# A nanobody against a Thorarchaeota DUF3795 domain-containing protein

The starting design was a 126-residue nanobody (VHH) directed at a DUF3795 domain-containing protein from Candidatus Thorarchaeota. All structures and binding effects described here came from computational prediction, and none from a laboratory test.

Target sequence, possibly one domain of the full protein: MTESTIAYCGLDCATCPAHLAWKNDDDKLRKKQAAEWGSPDYPITAEEINCVGCKVDAEPKFKFCAACGVKSCASERGVETCAHCDDYGCDTLEGWLQQAGDELRQKLEKMRAAL

Starting nanobody: QVQLVESGGGPVEAGGSLRLSCAASGRTSDVDMYAWFRQAPGKEREFLSVLFMFFHTASIADSVKGRFTMSRDPAKITVYLQMNGLKPEDTAVYYCAAGYLGEYFNGRRPEEYADWGQGTQVTVSS

Predicted structure:
């Protein structure tokens, strides 16, 4: 098992379908997850279900990781996650959390409290 | 790029309800978020709500929370703004906007949205 799979935003790549599909070359998972994440007004293809993880400077990345401001900011600052940042709760992180939901926010709060 | 057409505005009595529609056409599969803004005479455009297409999550401005709800119909590629308990201060032109993910993104600023509708007038009388 490699070192931490926790992304800068707190998501766990170990449970992310795009990461698992890439890691295991799992086309069945790709098709399943494309159907679950996609919709008629926001289609996602099985070919898009790939991601090496946000902390690896390589391809492929799922489209949100490729343009993620949290990744760009955290990597430039050299912090392990946003929970480790002195500017925790900034607008960049808040913009992401408003999309990704309260479970991720609560995870980051727990991580920060345990420092 | 997408074209956005708002509808459903008009006059309404205070306390009433309206449902605004925003029909999208063009390259709609590329749109990452839809938002509603409004602009009263002499004021800046005010954020009301954003719908994030991937996560299916909506965020509502505090000023209208509890009264306004944003939703969508994926088959029609249409987003809606349900407005209840309307007040005279809700009188404004209401705009639909479409946006695309970028590095600096929170969904609440007008400059984050590349495509805009022409707007629909909502007038709330007492």

Residues are numbered sequentially along each chain, without an antibody numbering scheme.

The nanobody sat with CDR2 at the centre of the interface. Its Phe54 lay among the target's Trp37, Tyr42, Ile44, Phe62 and Phe64, while its Phe52 and Phe55 rested against the target helix bearing Trp96, Gln98, Gln99 and Ala100. On one side, CDR1, Met53 and the framework met the target loop from Pro40 to Pro43, where binder Arg72 formed a salt bridge with Asp41. On the other, CDR3 reached target Phe64, Gln98 and Gln99. Each round tested a mutation of the nanobody against the best design so far.

## Round 1: Gly102Tyr

Gly102Tyr put a large aromatic ring at a CDR3 position that had only grazed target Ala67. The variant was predicted to bind about equally well, so the starting design stayed.

The tyrosine found no lasting partner. Nearby, binder Tyr104 gained hydrogen bonds to target Gln99 and the Gly95 backbone, while binder Phe105 moved from Gln99 to Asp91. The loop seemed to have traded contacts without a net gain.

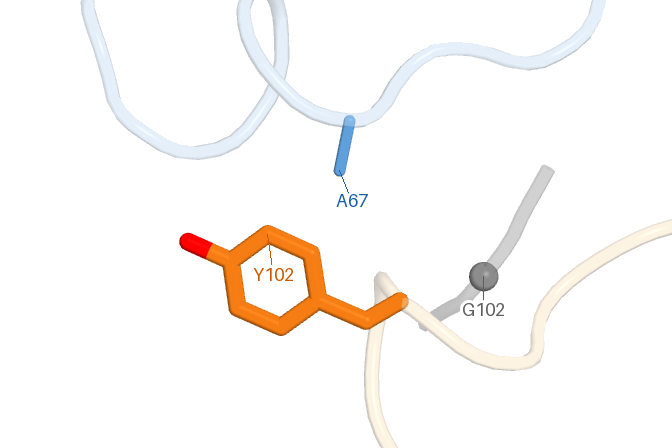
Gly102Tyr beside target Ala67, with the old side chain in gray, the new one in orange and target residues in blue. Here and below, any dashes link polar atoms that lie close in one sampled model; the text follows the consensus of the predictions, so the two can differ.

## Round 2: Ser59Ala

Ser59Ala removed a CDR2 hydroxyl from a residue that lay against target Gln98 and hydrogen-bonded to it. With this mutation, predicted binding was comparable, and serine was retained.

Alanine kept the contact but could not make the hydrogen bond. That bond was probably worth little, as is common where water can supply a substitute.

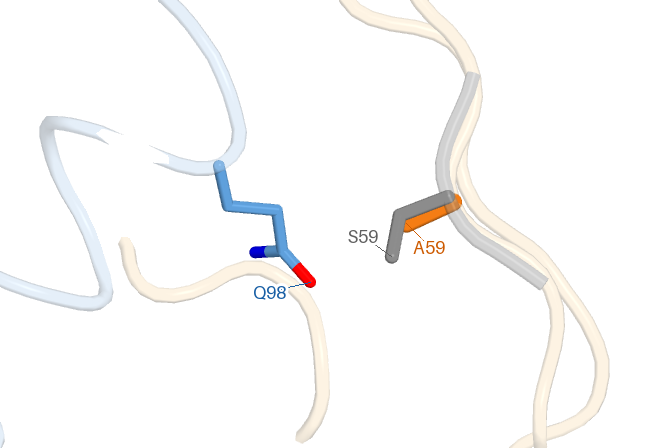
Ser59Ala with target Gln98.

## Round 3: Glu103Pro

Glu103Pro replaced a CDR3 glutamate that brushed target Ala67, Gly69 and Ser72. The computed effect on binding was neutral, and the mutation was set aside.

Proline skimmed the same residues, along with Cys68. It removes a charge and restricts the backbone, but neither change appeared to matter at so loose a contact.

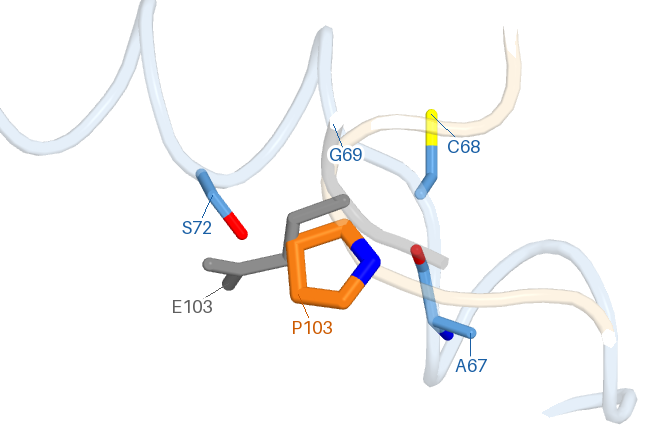
Glu103Pro with target Ala67, Cys68, Gly69 and Ser72.

## Round 4: Phe105Trp

Phe105Trp enlarged a CDR3 ring that rested on target Gln99. Predicted affinity stayed about the same, so phenylalanine remained.

Tryptophan held on to Gln99 and also reached target Trp96. The added aromatic contact may have been too exposed to contribute much.

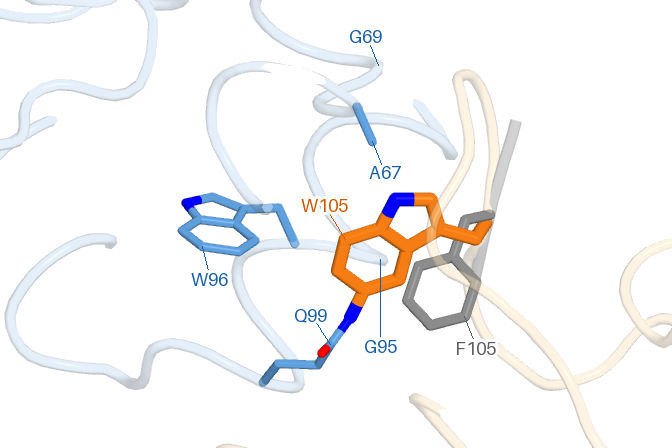
Phe105Trp with target Ala67, Gly69, Gly95, Trp96 and Gln99.

## Round 5: Glu103Arg

Glu103Arg reversed the charge of the CDR3 residue lying lightly against target Ala67, Gly69 and Ser72. In the model it made no real difference to binding, and it was not adopted.

Arginine formed a salt bridge with target Glu76. A surface ion pair often gains little over leaving both charges in water, which could explain the flat result.

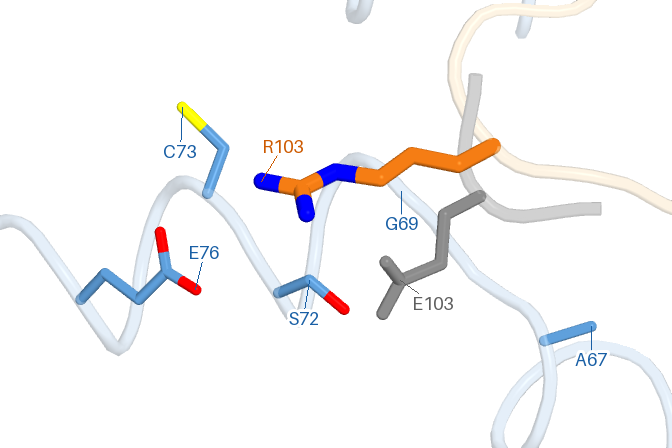
Glu103Arg with target Ala67, Gly69, Ser72, Cys73 and Glu76.

## Round 6: Glu103Leu

Glu103Leu offered a hydrophobic side chain where glutamate had skirted target Ala67, Gly69 and Ser72. The complex was expected to form about as readily as before, leaving the starting design in place.

Leucine did not settle against the target, and binder Phe105 lost its contact with Gln99. There seemed to be no hydrophobic pocket within the leucine's reach.

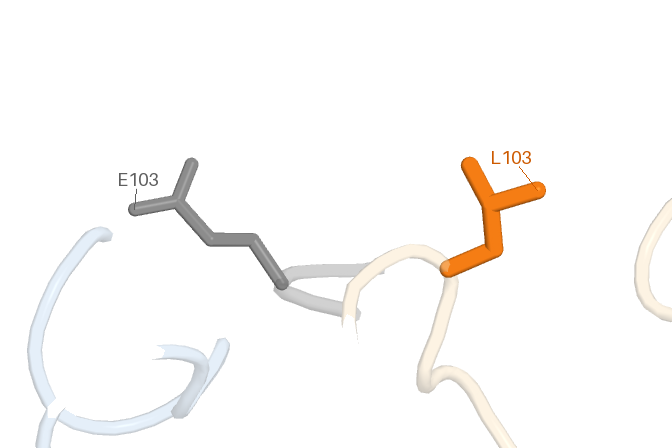
Glu103Leu, with the old binder laid onto the new pose and no target residue close enough to be drawn.

## Round 7: Tyr104Ser

Tyr104Ser removed a CDR3 ring that made only glancing contact with target Thr92. The variant bound about equally well in the prediction, and tyrosine was kept.

Serine had no consistent contact with the target. Losing so large a side chain without a penalty suggested that it contributed little in the starting design.

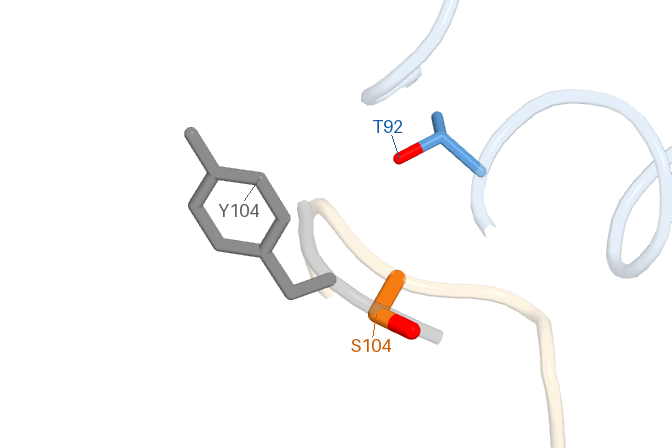
Tyr104Ser with target Thr92.

## Round 8: Arg108His

Arg108His shortened a CDR3 side chain that hydrogen-bonded to target Gln98. With histidine there, binding was predicted to be comparable, so arginine stayed.

Histidine also bonded to Gln98. The target's neutral amide can accept a hydrogen bond from either residue, so arginine's length and full charge were apparently unnecessary.

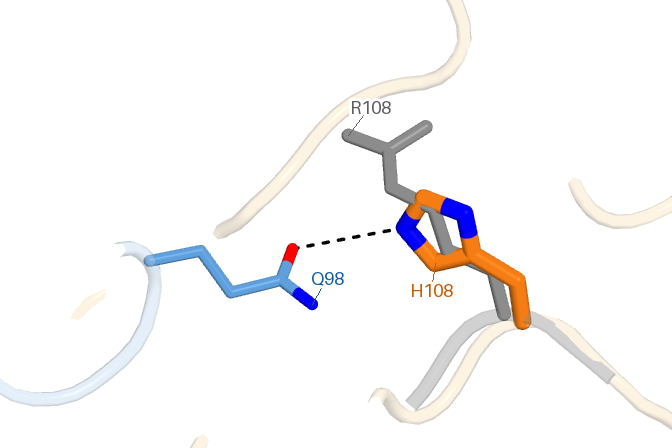
Arg108His with target Gln98.

## Round 9: Thr28Val

Thr28Val exchanged a hydroxyl for a methyl group at a CDR1 position just touching target Asp41. The modelled effect on binding was neutral, and the mutation was dropped.

Valine, which has much the same shape, made the same faint contact. The position was probably too peripheral for polarity to count.

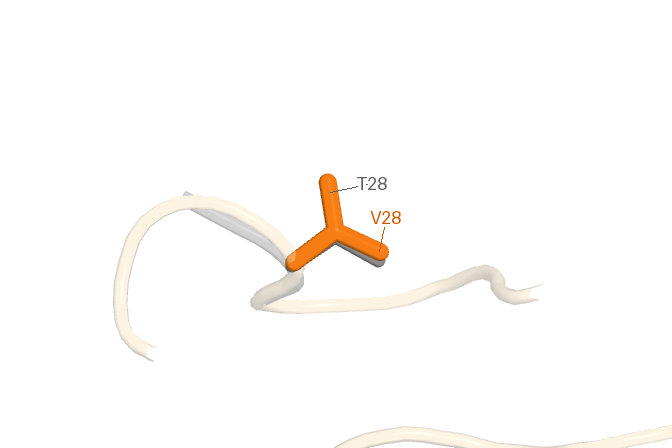
Thr28Val, with no target residue close enough to be drawn.

## Round 10: Ser29Arg

Ser29Arg introduced a long, charged side chain where a CDR1 serine sat against target Pro43. Predicted affinity was essentially unchanged, and serine remained.

Arginine kept the Pro43 contact but formed no salt bridge with nearby target Asp41. Elsewhere, binder Phe52 lost contact with Gln98, Thr57 lost its hydrogen bond to the Gln99 backbone, and Arg72 lay less closely against Asp41. The contacts do not explain why these losses carried no cost.

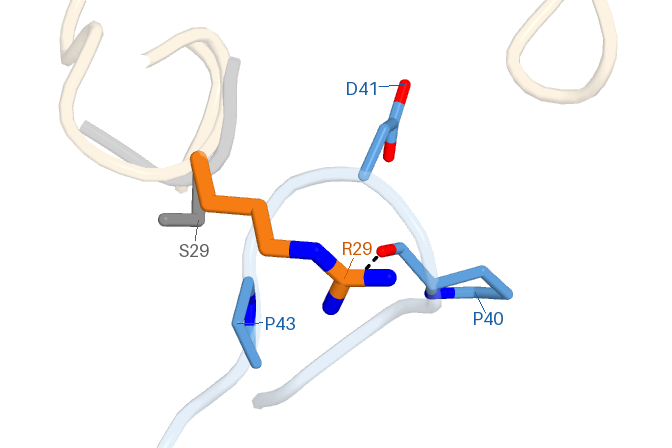
Ser29Arg with target Pro40, Asp41 and Pro43.

## Round 11: Leu101Ile

Leu101Ile moved the branch point of a CDR3 side chain that leaned on target Phe64. It made no appreciable difference to computed binding and was not carried forward.

Isoleucine still met Phe64, although the backbone of binder Asn106 lost its hydrogen bond to target Gln98. Either aliphatic shape seemed able to cover the aromatic ring.

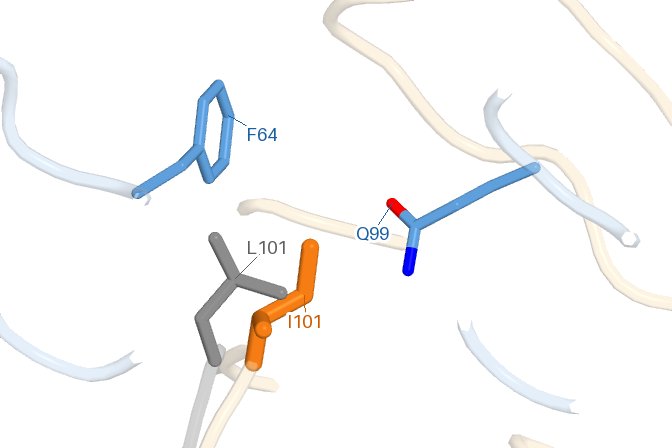
Leu101Ile with target Phe64 and Gln99.

## Round 12: Glu103Asp

Glu103Asp kept the negative charge but shortened the CDR3 side chain bordering target Ala67, Gly69 and Ser72. The complex was predicted to form about as readily, so the starting design still stood.

Aspartate brushed those residues and Cys68, while binder Phe105 lost contact with Gln99. Glutamate, proline, arginine, leucine and aspartate had all fared alike, suggesting that this position had little side-chain preference in the starting design.

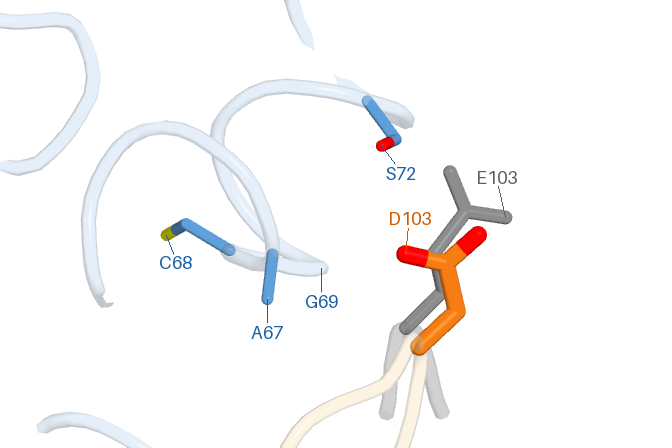
Glu103Asp with target Ala67, Cys68, Gly69 and Ser72.

## Round 13: His56Lys

His56Lys replaced a CDR2 histidine that only just reached target Trp37 and Ser39. The variant was predicted to bind better, and it became the best design so far.

Lysine hydrogen-bonded to the backbone of Trp37. That residue lies at the end of a helix, where carbonyl oxygens are often left without partners. A long, flexible side chain with a positive tip probably suited this site better than the short histidine.

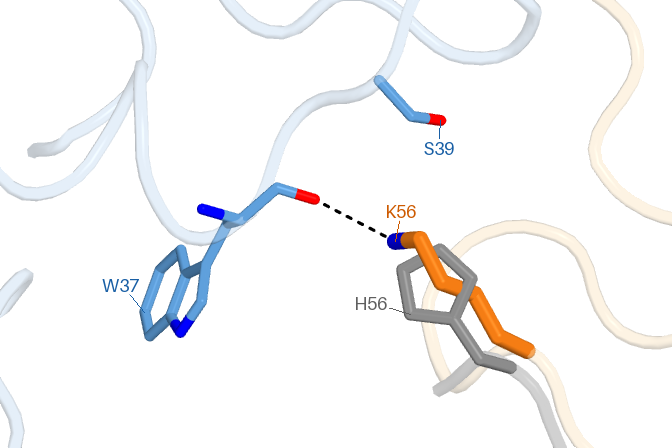
His56Lys with target Trp37 and Ser39.

## Round 14: Met33Tyr

Met33Tyr, made on the Lys56 design, changed a CDR1 methionine that had no persistent contact with the target. With tyrosine there, predicted binding was stronger, and the mutation was carried forward.

Tyrosine lay against target Gln99 and hydrogen-bonded to it, and binder Leu101 gained contact with Ala67. Hydrogen bonds from binder Thr57 to the Gln99 backbone and from binder Arg108 to Gln98 were lost. A rigid ring with a terminal hydroxyl likely gave this idle position enough reach and grip to outweigh those losses.

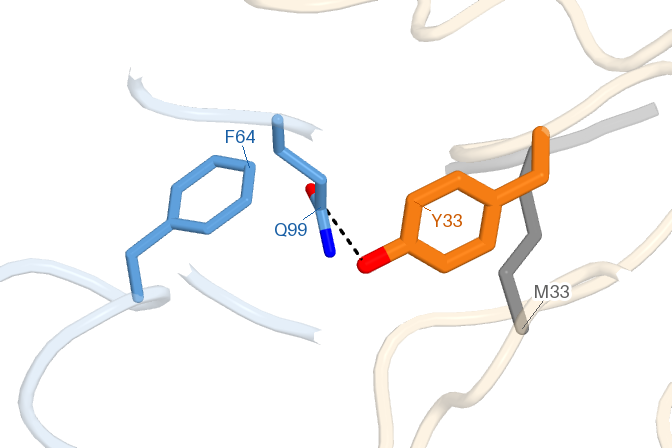
Met33Tyr with target Phe64 and Gln99.

## Round 15: Phe55Trp

Phe55Trp enlarged the CDR2 ring nestled against target Trp96, Gln99 and Ala100. The predicted effect on binding was negative, so the design with Tyr33 and Lys56 was retained.

Tryptophan kept Trp96 and Gln99 but lost Ala100. Binder Tyr33 also lost its hold on Gln99, and a backbone hydrogen bond that binder Glu103 had by then formed with target Ala67 disappeared. The larger ring probably fitted this site poorly and disturbed its neighbours.

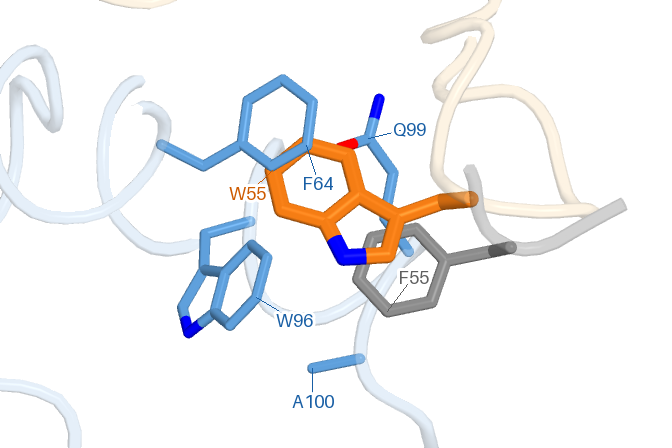
Phe55Trp with target Phe64, Trp96, Gln99 and Ala100.

## Round 16: Tyr33Leu

Tyr33Leu put a shorter aliphatic side chain in place of the CDR1 tyrosine that touched and hydrogen-bonded to target Gln99. Predicted affinity went down, and tyrosine stayed.

Leucine, like the original methionine, failed to engage the target. Binder Glu103 lost its hydrogen bonds to Ala67, Gly69 and Ser72. Binder Phe55 gained contact with Phe64 and Arg108 regained its bond to Gln98, but these apparently did not compensate. Hydrophobicity alone seemed insufficient here, though the comparison could not separate the value of tyrosine's ring from that of its hydroxyl.

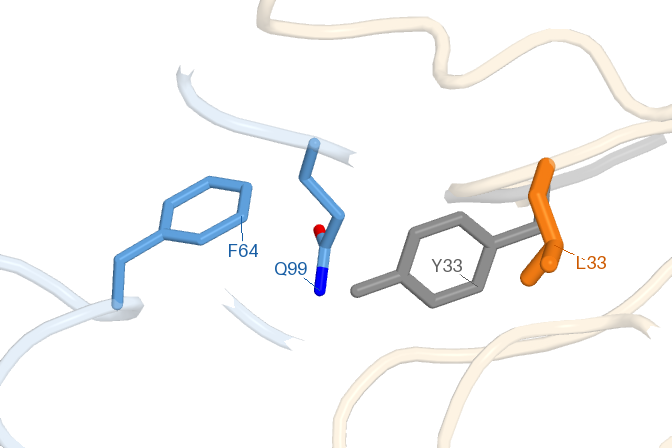
Tyr33Leu with target Phe64 and Gln99.

## Round 17: Thr57Arg

Thr57Arg lengthened a CDR2 residue that, in the design with Tyr33 and Lys56, made only marginal contact with target Gln99. It improved predicted binding and was kept.

Arginine hydrogen-bonded to the backbones of target Gln99 and Ala100. Binder Glu103 gained contact with Cys68 but lost its backbone bond to Ala67, and binder Phe54 lost contact with Ile44. Gln99 and Ala100 close a helix, so the guanidinium group probably capped exposed carbonyls, much as lysine appeared to do at Trp37.

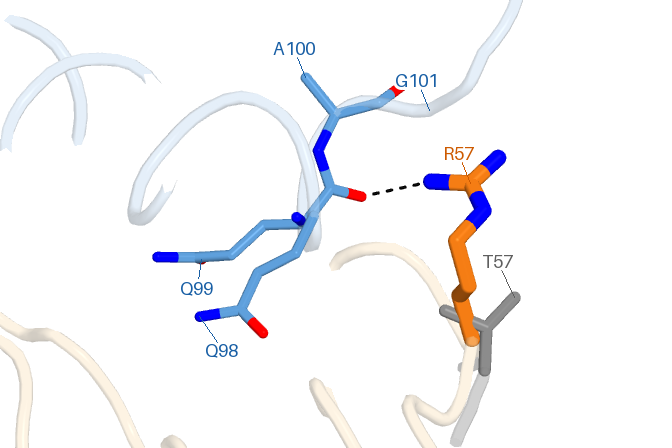
Thr57Arg with target Gln98, Gln99, Ala100 and Gly101.

## The best design and what the target wants

The best design overall carried Met33Tyr/His56Lys/Thr57Arg. It was predicted to bind far better than the starting nanobody, and its interface was modelled with confidence.

Final nanobody: QVQLVESGGGPVEAGGSLRLSCAASGRTSDVDYYAWFRQAPGKEREFLSVLFMFFKRASIADSVKGRFTMSRDPAKITVYLQMNGLKPEDTAVYYCAAGYLGEYFNGRRPEEYADWGQGTQVTVSS

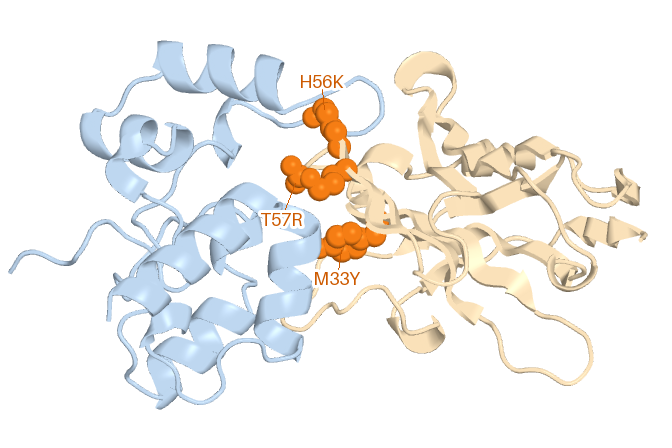
The whole final complex, with the target in pale blue, the binder in pale orange and the side chains that differ from the start as orange spheres.

The predictions favored an aromatic CDR2 core flanked by long hydrogen-bond donors. Binder Phe54 sat among target Trp37, Tyr42, Phe62 and Phe64, with Phe52 against Gln98 and Gln99. Neither was varied, so their importance rests on the modelled structure. At position 55, facing target Trp96, Gln99 and Ala100, phenylalanine was preferred to tryptophan.

The predicted gains came from positions that had been making little or no contact. Lysine at 56 and arginine at 57 reached the target backbone at two helix ends, and tyrosine at 33 engaged the target's Gln99. Around them, binder Asp32 bonded to target Tyr42 and Lys63, while Met53 and the framework residues Arg72, Pro74 and Ile77 held the loop around target Asp41. These supporting residues were also untested.

CDR3 lay along target Lys63 to Ser72 and touched Thr92 and Gln98, but no mutation there improved predicted binding, nor did those at positions 28, 29 and 59. All were tested on the starting design, and Glu103 may be less tolerant now that it forms hydrogen bonds. The predictions favor keeping Tyr33, Phe55, Lys56 and Arg57, and avoiding extra bulk at 55 or a purely hydrophobic side chain at 33.